The target was a peptidyl-prolyl cis-trans isomerase, or possibly one domain of it.

Target sequence: MTTIEKDKVASIHYKLTNDAGDVVDTSQGREPLEYLHGHGNIVAGLENALTGKSEGESLKVSVSPEEGYGQPDESLVIDVPREHLPVEELAPGMRFSAETSAGMRLFTVQEVGEDKVKLDGNHPLAGETLHFEVDVVGVRDAQPEEISHGHVHGPGGHSHEEEEGEGGGCGEGCGCH

Starting minibinder: QNSLGYIFKDKNGKTRYVEINFGDLDLISKLSEDAKEYFRKNKHRIRRFFRKELFGLYNEFKKFMKKLQ

Predicted starting complex, target first:
């Protein structure tokens, strides 16, 4: 019986609810989420809870914000000049990804002023306890290329998808020194 | 909704915006070459971002990249 541990590839079905009981994400009706375990490829609290589990197991886990998407941070609410956003129709509630000095970040538009736009860089689930219901539907050994790249290559094991920077240079926090 | 906006810098340093509708991949043909190049060059970083931050769009992003190639 193969168990989930570092350098295993796990396939899971999940349902994520917030404290209000709203379903905020789910794999139901879609392919399972496949990820390389032990490399920070999923929310830390969920990864920790899946360690040691095997195909056919089901679990419920509640992940604190500290092991999930963090607490809201007021310093991530910023004002930017409107002319720096090449978006023709900005409206509150719009979401977009943008590169920052700290990496890629999801922003939500809070306010659109005449000269400034207030953006919230907090994850939409920041401050939330994450309630996962998970079914483990597969566990396999990772391929050598997946381990060196730090992520899965997709269904079937032999992906045409290559990650040239991570395997050789230890990019964004792979386990290399 | 299966859409996400992207603000990125093109090869000339100019800030660009594109909206990707992951529910209608036929719209890929309407993307600028600068947008396509950005996604091709950064596919692994963006995939990792979706896996960590946006679980529900991860499979959709994989489909998007397959059609883009």
């Amino acid at each position: 019986m193969t168990t989930i541990e570092k350098d295993k590839v796990a396939s899971i079905h999940y349902k994520l609810t917030n404290d209000a009981g709203d379903v905020v994400d789910t794999s139901q009706g879609r392919e399972p989420l496949e990820y390389l375990h032990g490399h920070g490829n999923i929310v830390a609290g969920l990864e920790n809870a899946l360690t040691g589990k095997s195909e056919g197991e089901s679990l419920k886990v509640s992940v604190s914000p500290e092991e999930g998407y963090g607490q809201p941070d007021e310093s991530l609410v910023i004002d930017v000049p409107r002319e720096h956003l090449p978006v023709e129709e900005l409206a509150p509630g719009m979401r977009f990804s943008a590169e920052t000095s700290a990496g890629m970040r999801l922003f939500t538009v809070q306010e659109v002023g005449e000269d400034k736009v207030k953006l919230d860089g907090n994850h939409p689930l920041a401050g939330e306890t994450l309630h996962f219901e998970v079914d483990v539907v597969g566990v396999r050994d990772a391929q050598p290329e997946e381990i060196s790249h730090g992520h899965v290559h997709g269904p079937g094991g032999h992906s045409h998808e290559e990650e040239e920077g991570e395997g050789g240079g230890c990019g964004e926090g792979c386990g290399c020194h | 909704q299966n859409s996400l906006g992207y603000i990125f810098k093109d090869k000339n340093g100019k800030t660009r915006y594109v909206e990707i509708n992951f529910g209608d991949l036929d719209l890929i043909s309407k993307l600028s070459e600068d947008a396509k190049e950005y996604f091709r060059k950064n596919k692994h970083r963006i995939r990792r971002f979706f896996r960590k931050e946006l679980f529900g769009l991860y499979n959709e992003f994989k489909k998007f990249m397959k059609k883009l190639q």

Nothing was measured in a laboratory; every structure and every effect described here is a computed prediction.

Binding-wise, the R47H variant was predicted to be about unchanged. Arg47, in the binder's first helix, had formed a salt bridge with the target's Glu161, whereas the shorter, mostly uncharged histidine found no lasting partner. The ion pair therefore seemed to contribute little. The starting design remained the incumbent.

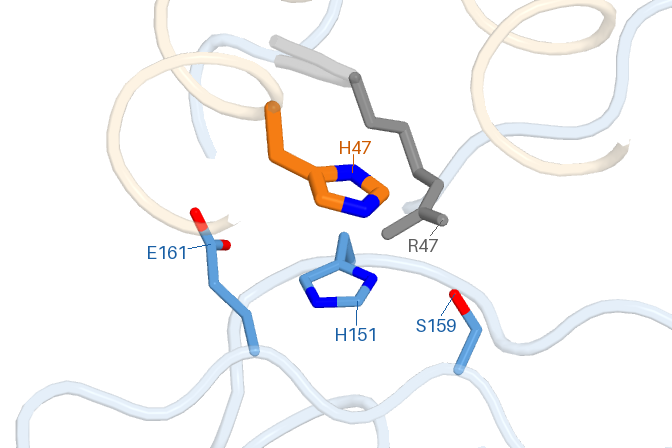
R47H is shown with the old side chain in gray, the new one in orange, and target residues His151, Ser159 and Glu161 in blue. Dashes in these pictures mark polar contacts in a single prediction; a bond that most other predictions lack is treated as absent in the text.

In summary, L4M/F49D was a large predicted setback. Leu4, on the binder's first strand, had rested against the target's Phe96, and Phe49, in the first helix, against the target's Met104, Arg105 and Leu106. The variant could not be placed reliably on the target, so its contacts are unknown. Putting a carboxylate where an aromatic ring had covered a largely nonpolar patch was the likelier cause, though neither mutation was tested alone. Both were dropped.

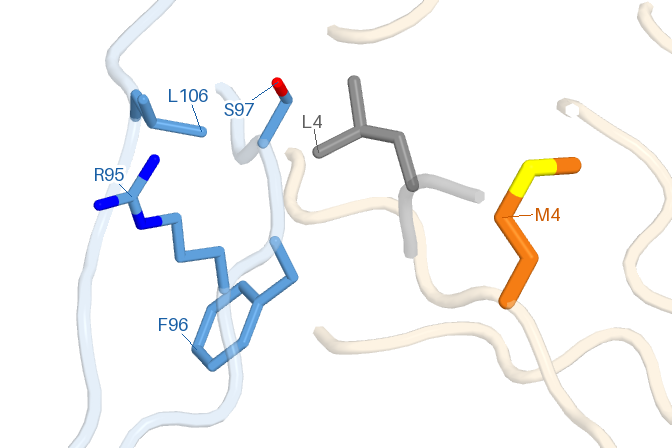
L4M is shown with target residues Arg95, Phe96, Ser97 and Leu106, with the variant laid onto the earlier design's pose.

Put simply, K43L/R47P was expected to leave the binder sticking much as before. In the first helix, Lys43 had only grazed the target's Glu162, while Arg47 had paired with its Glu161. Neither replacement kept a steady contact. Tolerance of two lost charges and a proline suggested that little depended on these two side chains. The incumbent stayed.

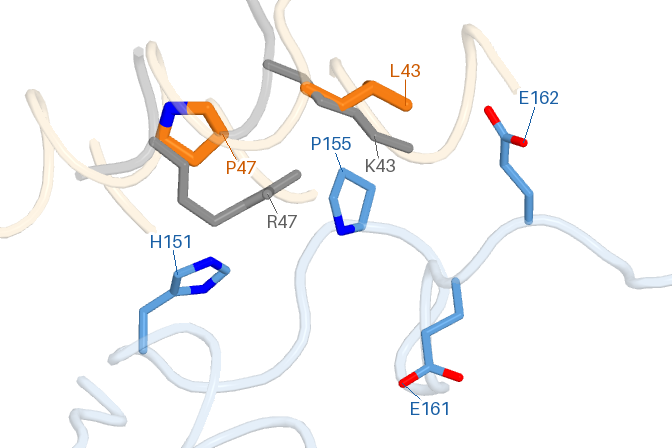
K43L/R47P is shown with target residues His151, Pro155, Glu161 and Glu162.

With Y58W, the binder's modelled hold on the target was looser. Tyr58, in the second helix, had packed against the target's Leu33. Tryptophan gave up that packing and only brushed the target's Glu34 and His151, which suggested that the larger ring did not fit where the tyrosine had lain. The binder's Phe49 gained a contact with the target's Ser97, but the mutation was not kept.

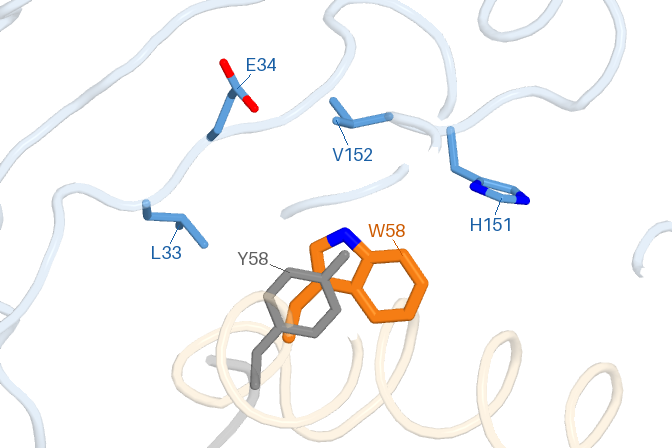
Y58W is shown with target residues Leu33, Glu34, His151 and Val152.

Relative to the incumbent, Y6F was predicted to bind better. Tyr6, on the first strand, had packed against the target's Ser97. Without the hydroxyl, the ring made only glancing contact there, and the binder's Phe49 now reached that serine. The neighboring side chains may have settled more favorably, but the same Phe49 contact had appeared in the weaker-ranked Y58W variant, so the contacts did not fully explain the gain. Y6F was carried forward in the new incumbent.

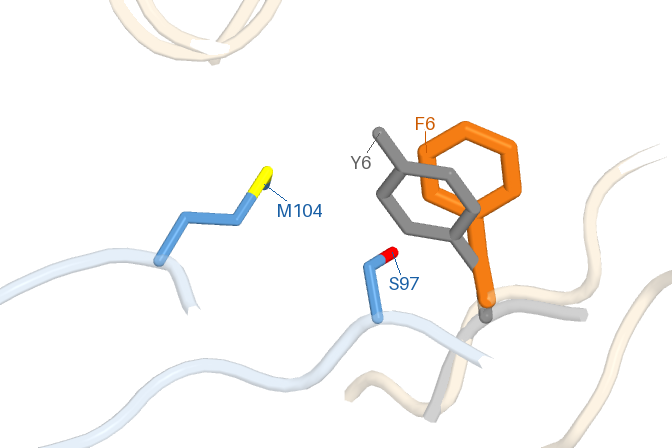
Y6F is shown with target residues Ser97 and Met104.

In predicted binding, the K43Y variant was essentially unchanged. Neither lysine nor tyrosine at this first-helix position held a steady contact with the target, so the aromatic ring apparently had nothing to settle against. A hydrogen bond appeared between the binder's Arg47 and the target's His151 without moving the ranking, and the incumbent kept Lys43.

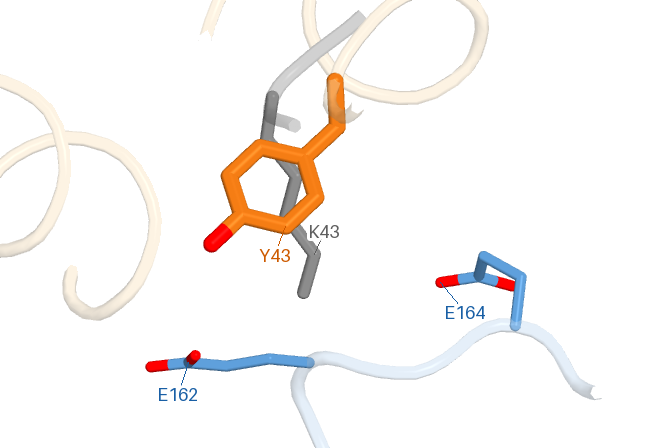
K43Y is shown with target residues Glu162 and Glu164.

The computed verdict on K52R was a neutral change. Lys52, in the first helix, had packed against the target's Asn41 and used its backbone to hydrogen-bond to the target's Tyr69. Arginine preserved both contacts and added a hydrogen bond to the backbone of the target's Gly40, while the binder's Phe6 picked up the target's Met104. The extra polar bond may only have repaid the cost of displacing water. The mutation was not adopted.

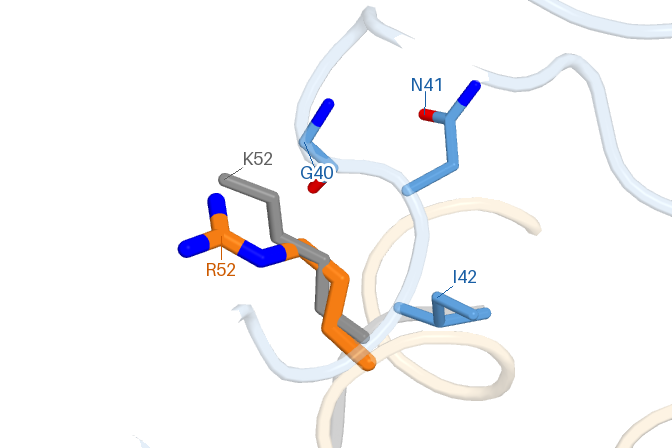
K52R is shown with target residues Gly40, Asn41 and Ile42.

Put simply, G5W/Q69Y was predicted to make the binder stick less tightly. Gly5, on the first strand, had hydrogen-bonded backbone to backbone with the target's Ser97. Tryptophan kept that pairing, extended it to Arg95, and lay against Val87, Met94 and Phe96 of the target. The binder's terminal residue 69 made no steady contact in either form.

The binder also shifted. Its first strand gained packing on the target's Ser97 and Ala98, but its Thr15, Phe49 and Gly56 lost contacts with the target's Pro86, Ser97 and Tyr14, respectively. Making room for the indole plausibly disturbed the wider fit, although G5W was not tested alone. Neither mutation was kept.

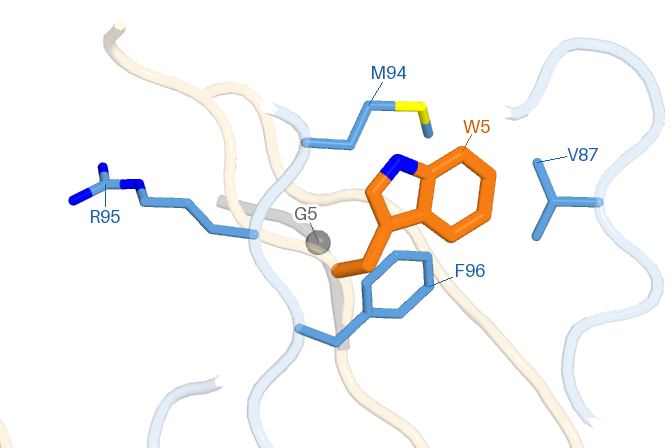
G5W is shown with target residues Val87, Met94, Arg95 and Phe96.

The effect of G56L on the binder's computed hold was to loosen it. The backbone of Gly56, in the second helix, had hydrogen-bonded to the target's Tyr14, Asp25 and Arg30. Leucine merely leaned on Asp25. The binder's Lys52, Glu53 and Phe55 also lost contacts with the target's Tyr69, His123 and Val43, respectively, though its Phe6 gained packing on the target's Ser97. A side chain here probably kept the backbone from approaching its polar partners. The incumbent retained glycine.

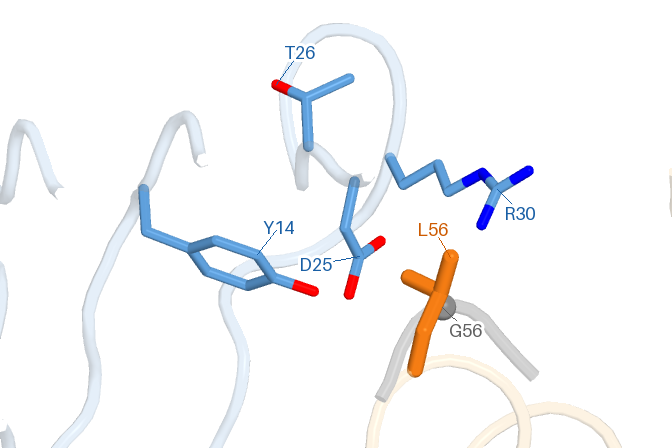
G56L is shown with target residues Tyr14, Asp25, Thr26 and Arg30.

Relative to the incumbent, G5W/G56H was predicted to bind far worse. Trp5 again covered the target's Val87, Met94 and Phe96 and paired with the backbone of Arg95 and Ser97. His56 kept the backbone bond to the target's Arg30 but lost those to Tyr14 and Asp25, only packing against the latter. The binder shifted, and its Thr15 and Phe55 came away from the target's Pro86 and Val43. Bulk at both glycine sites may have compounded the misfit, though the share of each could not be separated. The pair was discarded.

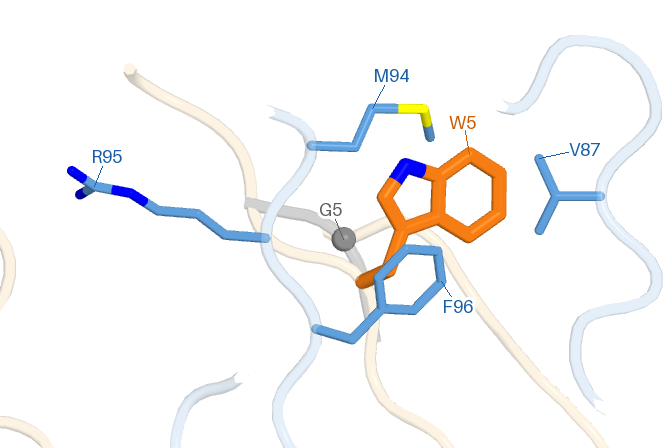
G5W, from the G5W/G56H variant, is shown with target residues Val87, Met94, Arg95 and Phe96.

Binding-wise, the K52T variant was modelled as about unchanged. Threonine lost the lysine's packing against the target's Asn41 but kept the backbone hydrogen bond to its Tyr69, and the binder's Leu54 gained contact with the target's Leu106. Together with K52R, this suggested that position 52 contributed more through its backbone than through side-chain length or charge. The incumbent stood.

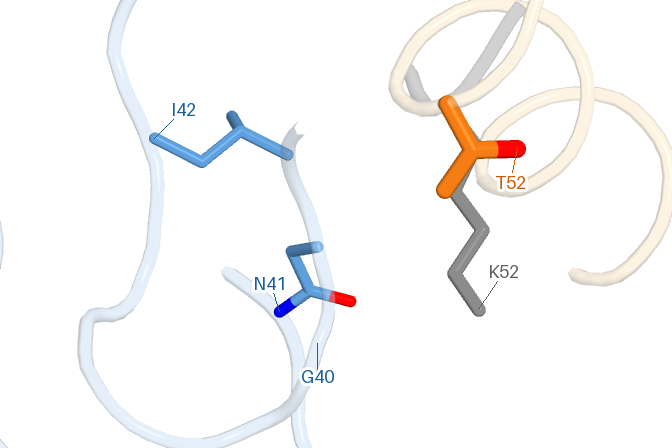
K52T is shown with target residues Gly40, Asn41 and Ile42.

In summary, R51L was a predicted improvement. Arg51, in the first helix, had lain against the target's Asn41 and His151. Leucine kept Asn41, left His151, and nestled among the target's Leu33, Tyr35 and Ile42. The binder's Arg48 also gained a hydrogen bond to Asn41. A compact, nonpolar side chain probably suited this hydrophobic cluster better than a long, charged one. R51L joined Y6F in the incumbent.

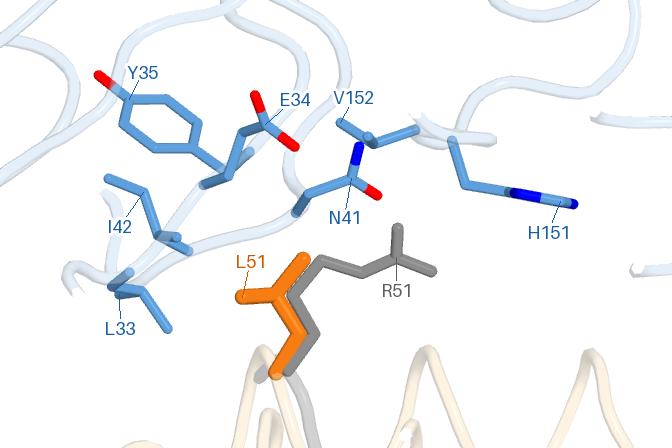
R51L is shown with target residues including Leu33, Tyr35, Asn41, Ile42 and His151.

Put simply, L54P was expected to make the binder stick far less tightly. Leu54, in the loop between the helices, had packed against the target's Leu106, whereas proline only skimmed its His123. The binder's Arg48 lost its bond to the target's Asn41, and Leu51 its packing on the target's Ile42. Besides removing a hydrophobic contact, the rigid proline may have bent the loop and unseated the preceding helix. It was not kept.

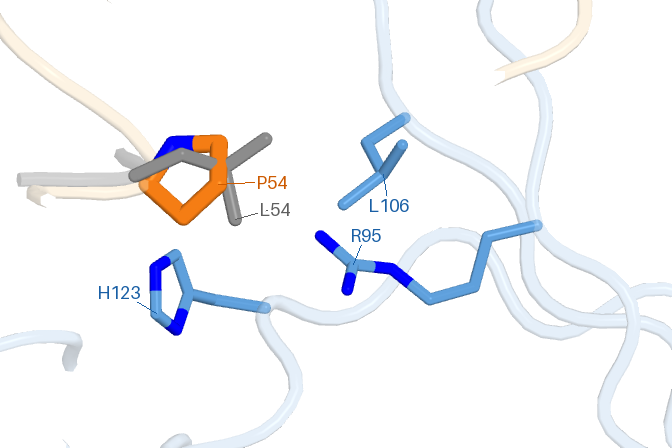
L54P is shown with target residues Arg95, Leu106 and His123.

With R47Y/F55P, the binder's predicted hold was tighter. In the incumbent, Arg47 had packed against and hydrogen-bonded to the target's His151, and had also bonded to the backbone of Val152. Tyrosine kept only the His151 packing, while the binder's His44 gained contact with the target's His149. Phe55, at the start of the second helix, had reached the target's Tyr14, Leu33, Ile42, Leu46 and Phe132; proline touched only Leu33.

These mostly reduced contacts did not explain the gain. Proline often suits the first turn of a helix, and tyrosine can pack well on histidine, but neither mutation was isolated and neither could take the credit. Both entered the incumbent.

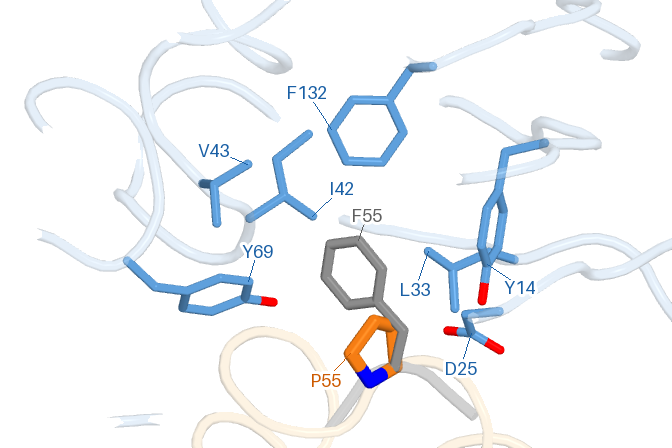
F55P is shown with target residues including Tyr14, Leu33, Ile42, Val43 and Phe132.

Relative to the incumbent, Y17W/K43R was predicted to bind about the same. On the second strand, tryptophan kept Tyr17's packing against the target's Pro86 and Val87 and extended it to Met94 and Phe96. Lys43 had by now come to rest on the target's Glu161, which arginine scarcely reached. The two mutations may have offset each other, or each may have mattered little. Neither was carried forward.

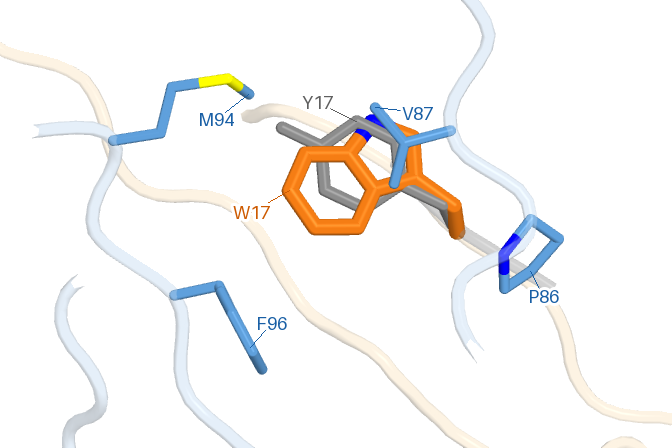
Y17W is shown with target residues Pro86, Val87, Met94 and Phe96.

In computed binding, the R45L variant was about unchanged. Arg45, in the first helix, had formed a salt bridge with the target's Glu99, and leucine exchanged it for a faint contact with Met104. As with R47H, a salt bridge proved dispensable, perhaps because water competed well for both charges. The incumbent was retained.

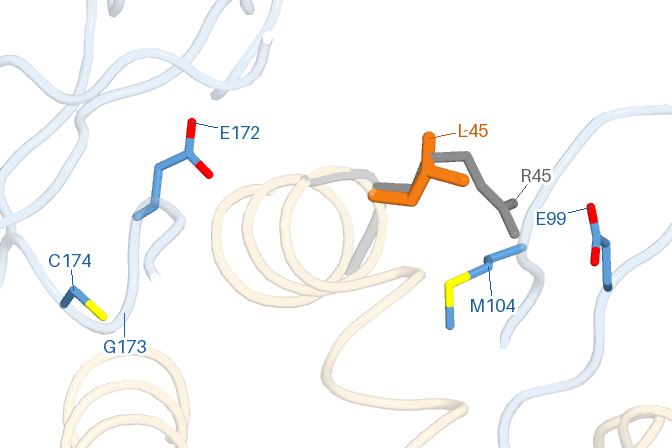
R45L is shown with target residues Glu99, Met104, Glu172, Gly173 and Cys174.

The best design overall was Y6F/R47Y/R51L/F55P. It ranked far above the start, and its interface was predicted with confidence.

Final sequence: QNSLGFIFKDKNGKTRYVEINFGDLDLISKLSEDAKEYFRKNKHRIYRFFLKELPGLYNEFKKFMKKLQ

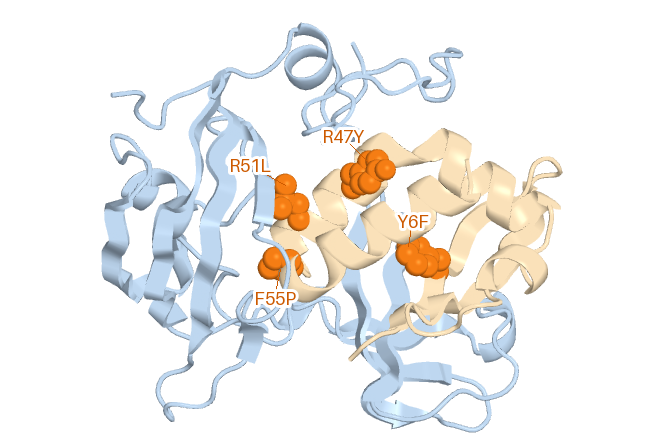
The whole final complex is shown with the target in pale blue, the binder in pale orange, and the side chains that differ from the start as orange spheres.

Taken together, the predictions favored a binder whose first strand paired with the backbone of the target's Arg95 and Ser97 through Gly5 and Ile7. Around that pairing, the binder's Leu4 and Ile7 covered the target's Phe96, and its Thr15 and Tyr17 lay on the target's Pro86. Phenylalanine was preferred to tyrosine at binder position 6.

Along the helices and their connecting loop, the predictions favored nonpolar or aromatic side chains of fitting size: Phe49 on the target's Met104 to Leu106, Leu51 among its Leu33, Tyr35 and Ile42, Leu54 on its Leu106, and Tyr58 on its Leu33. Glycine was favored at binder position 56, where the backbone met the target's Asp25 and Arg30. Tyr47 and Pro55 were supported only as a pair. Binder positions 43, 45 and 52 tolerated the replacements tried, and the salt bridges tested added little.

The predictions argued against bulk at binder position 56, proline at 54 and tryptophan at 58, and, on the weaker evidence of double mutants, against aspartate at 49 and tryptophan at 5. Added contacts alone were a poor guide to predicted binding, particularly when they came with a shift of the whole binder.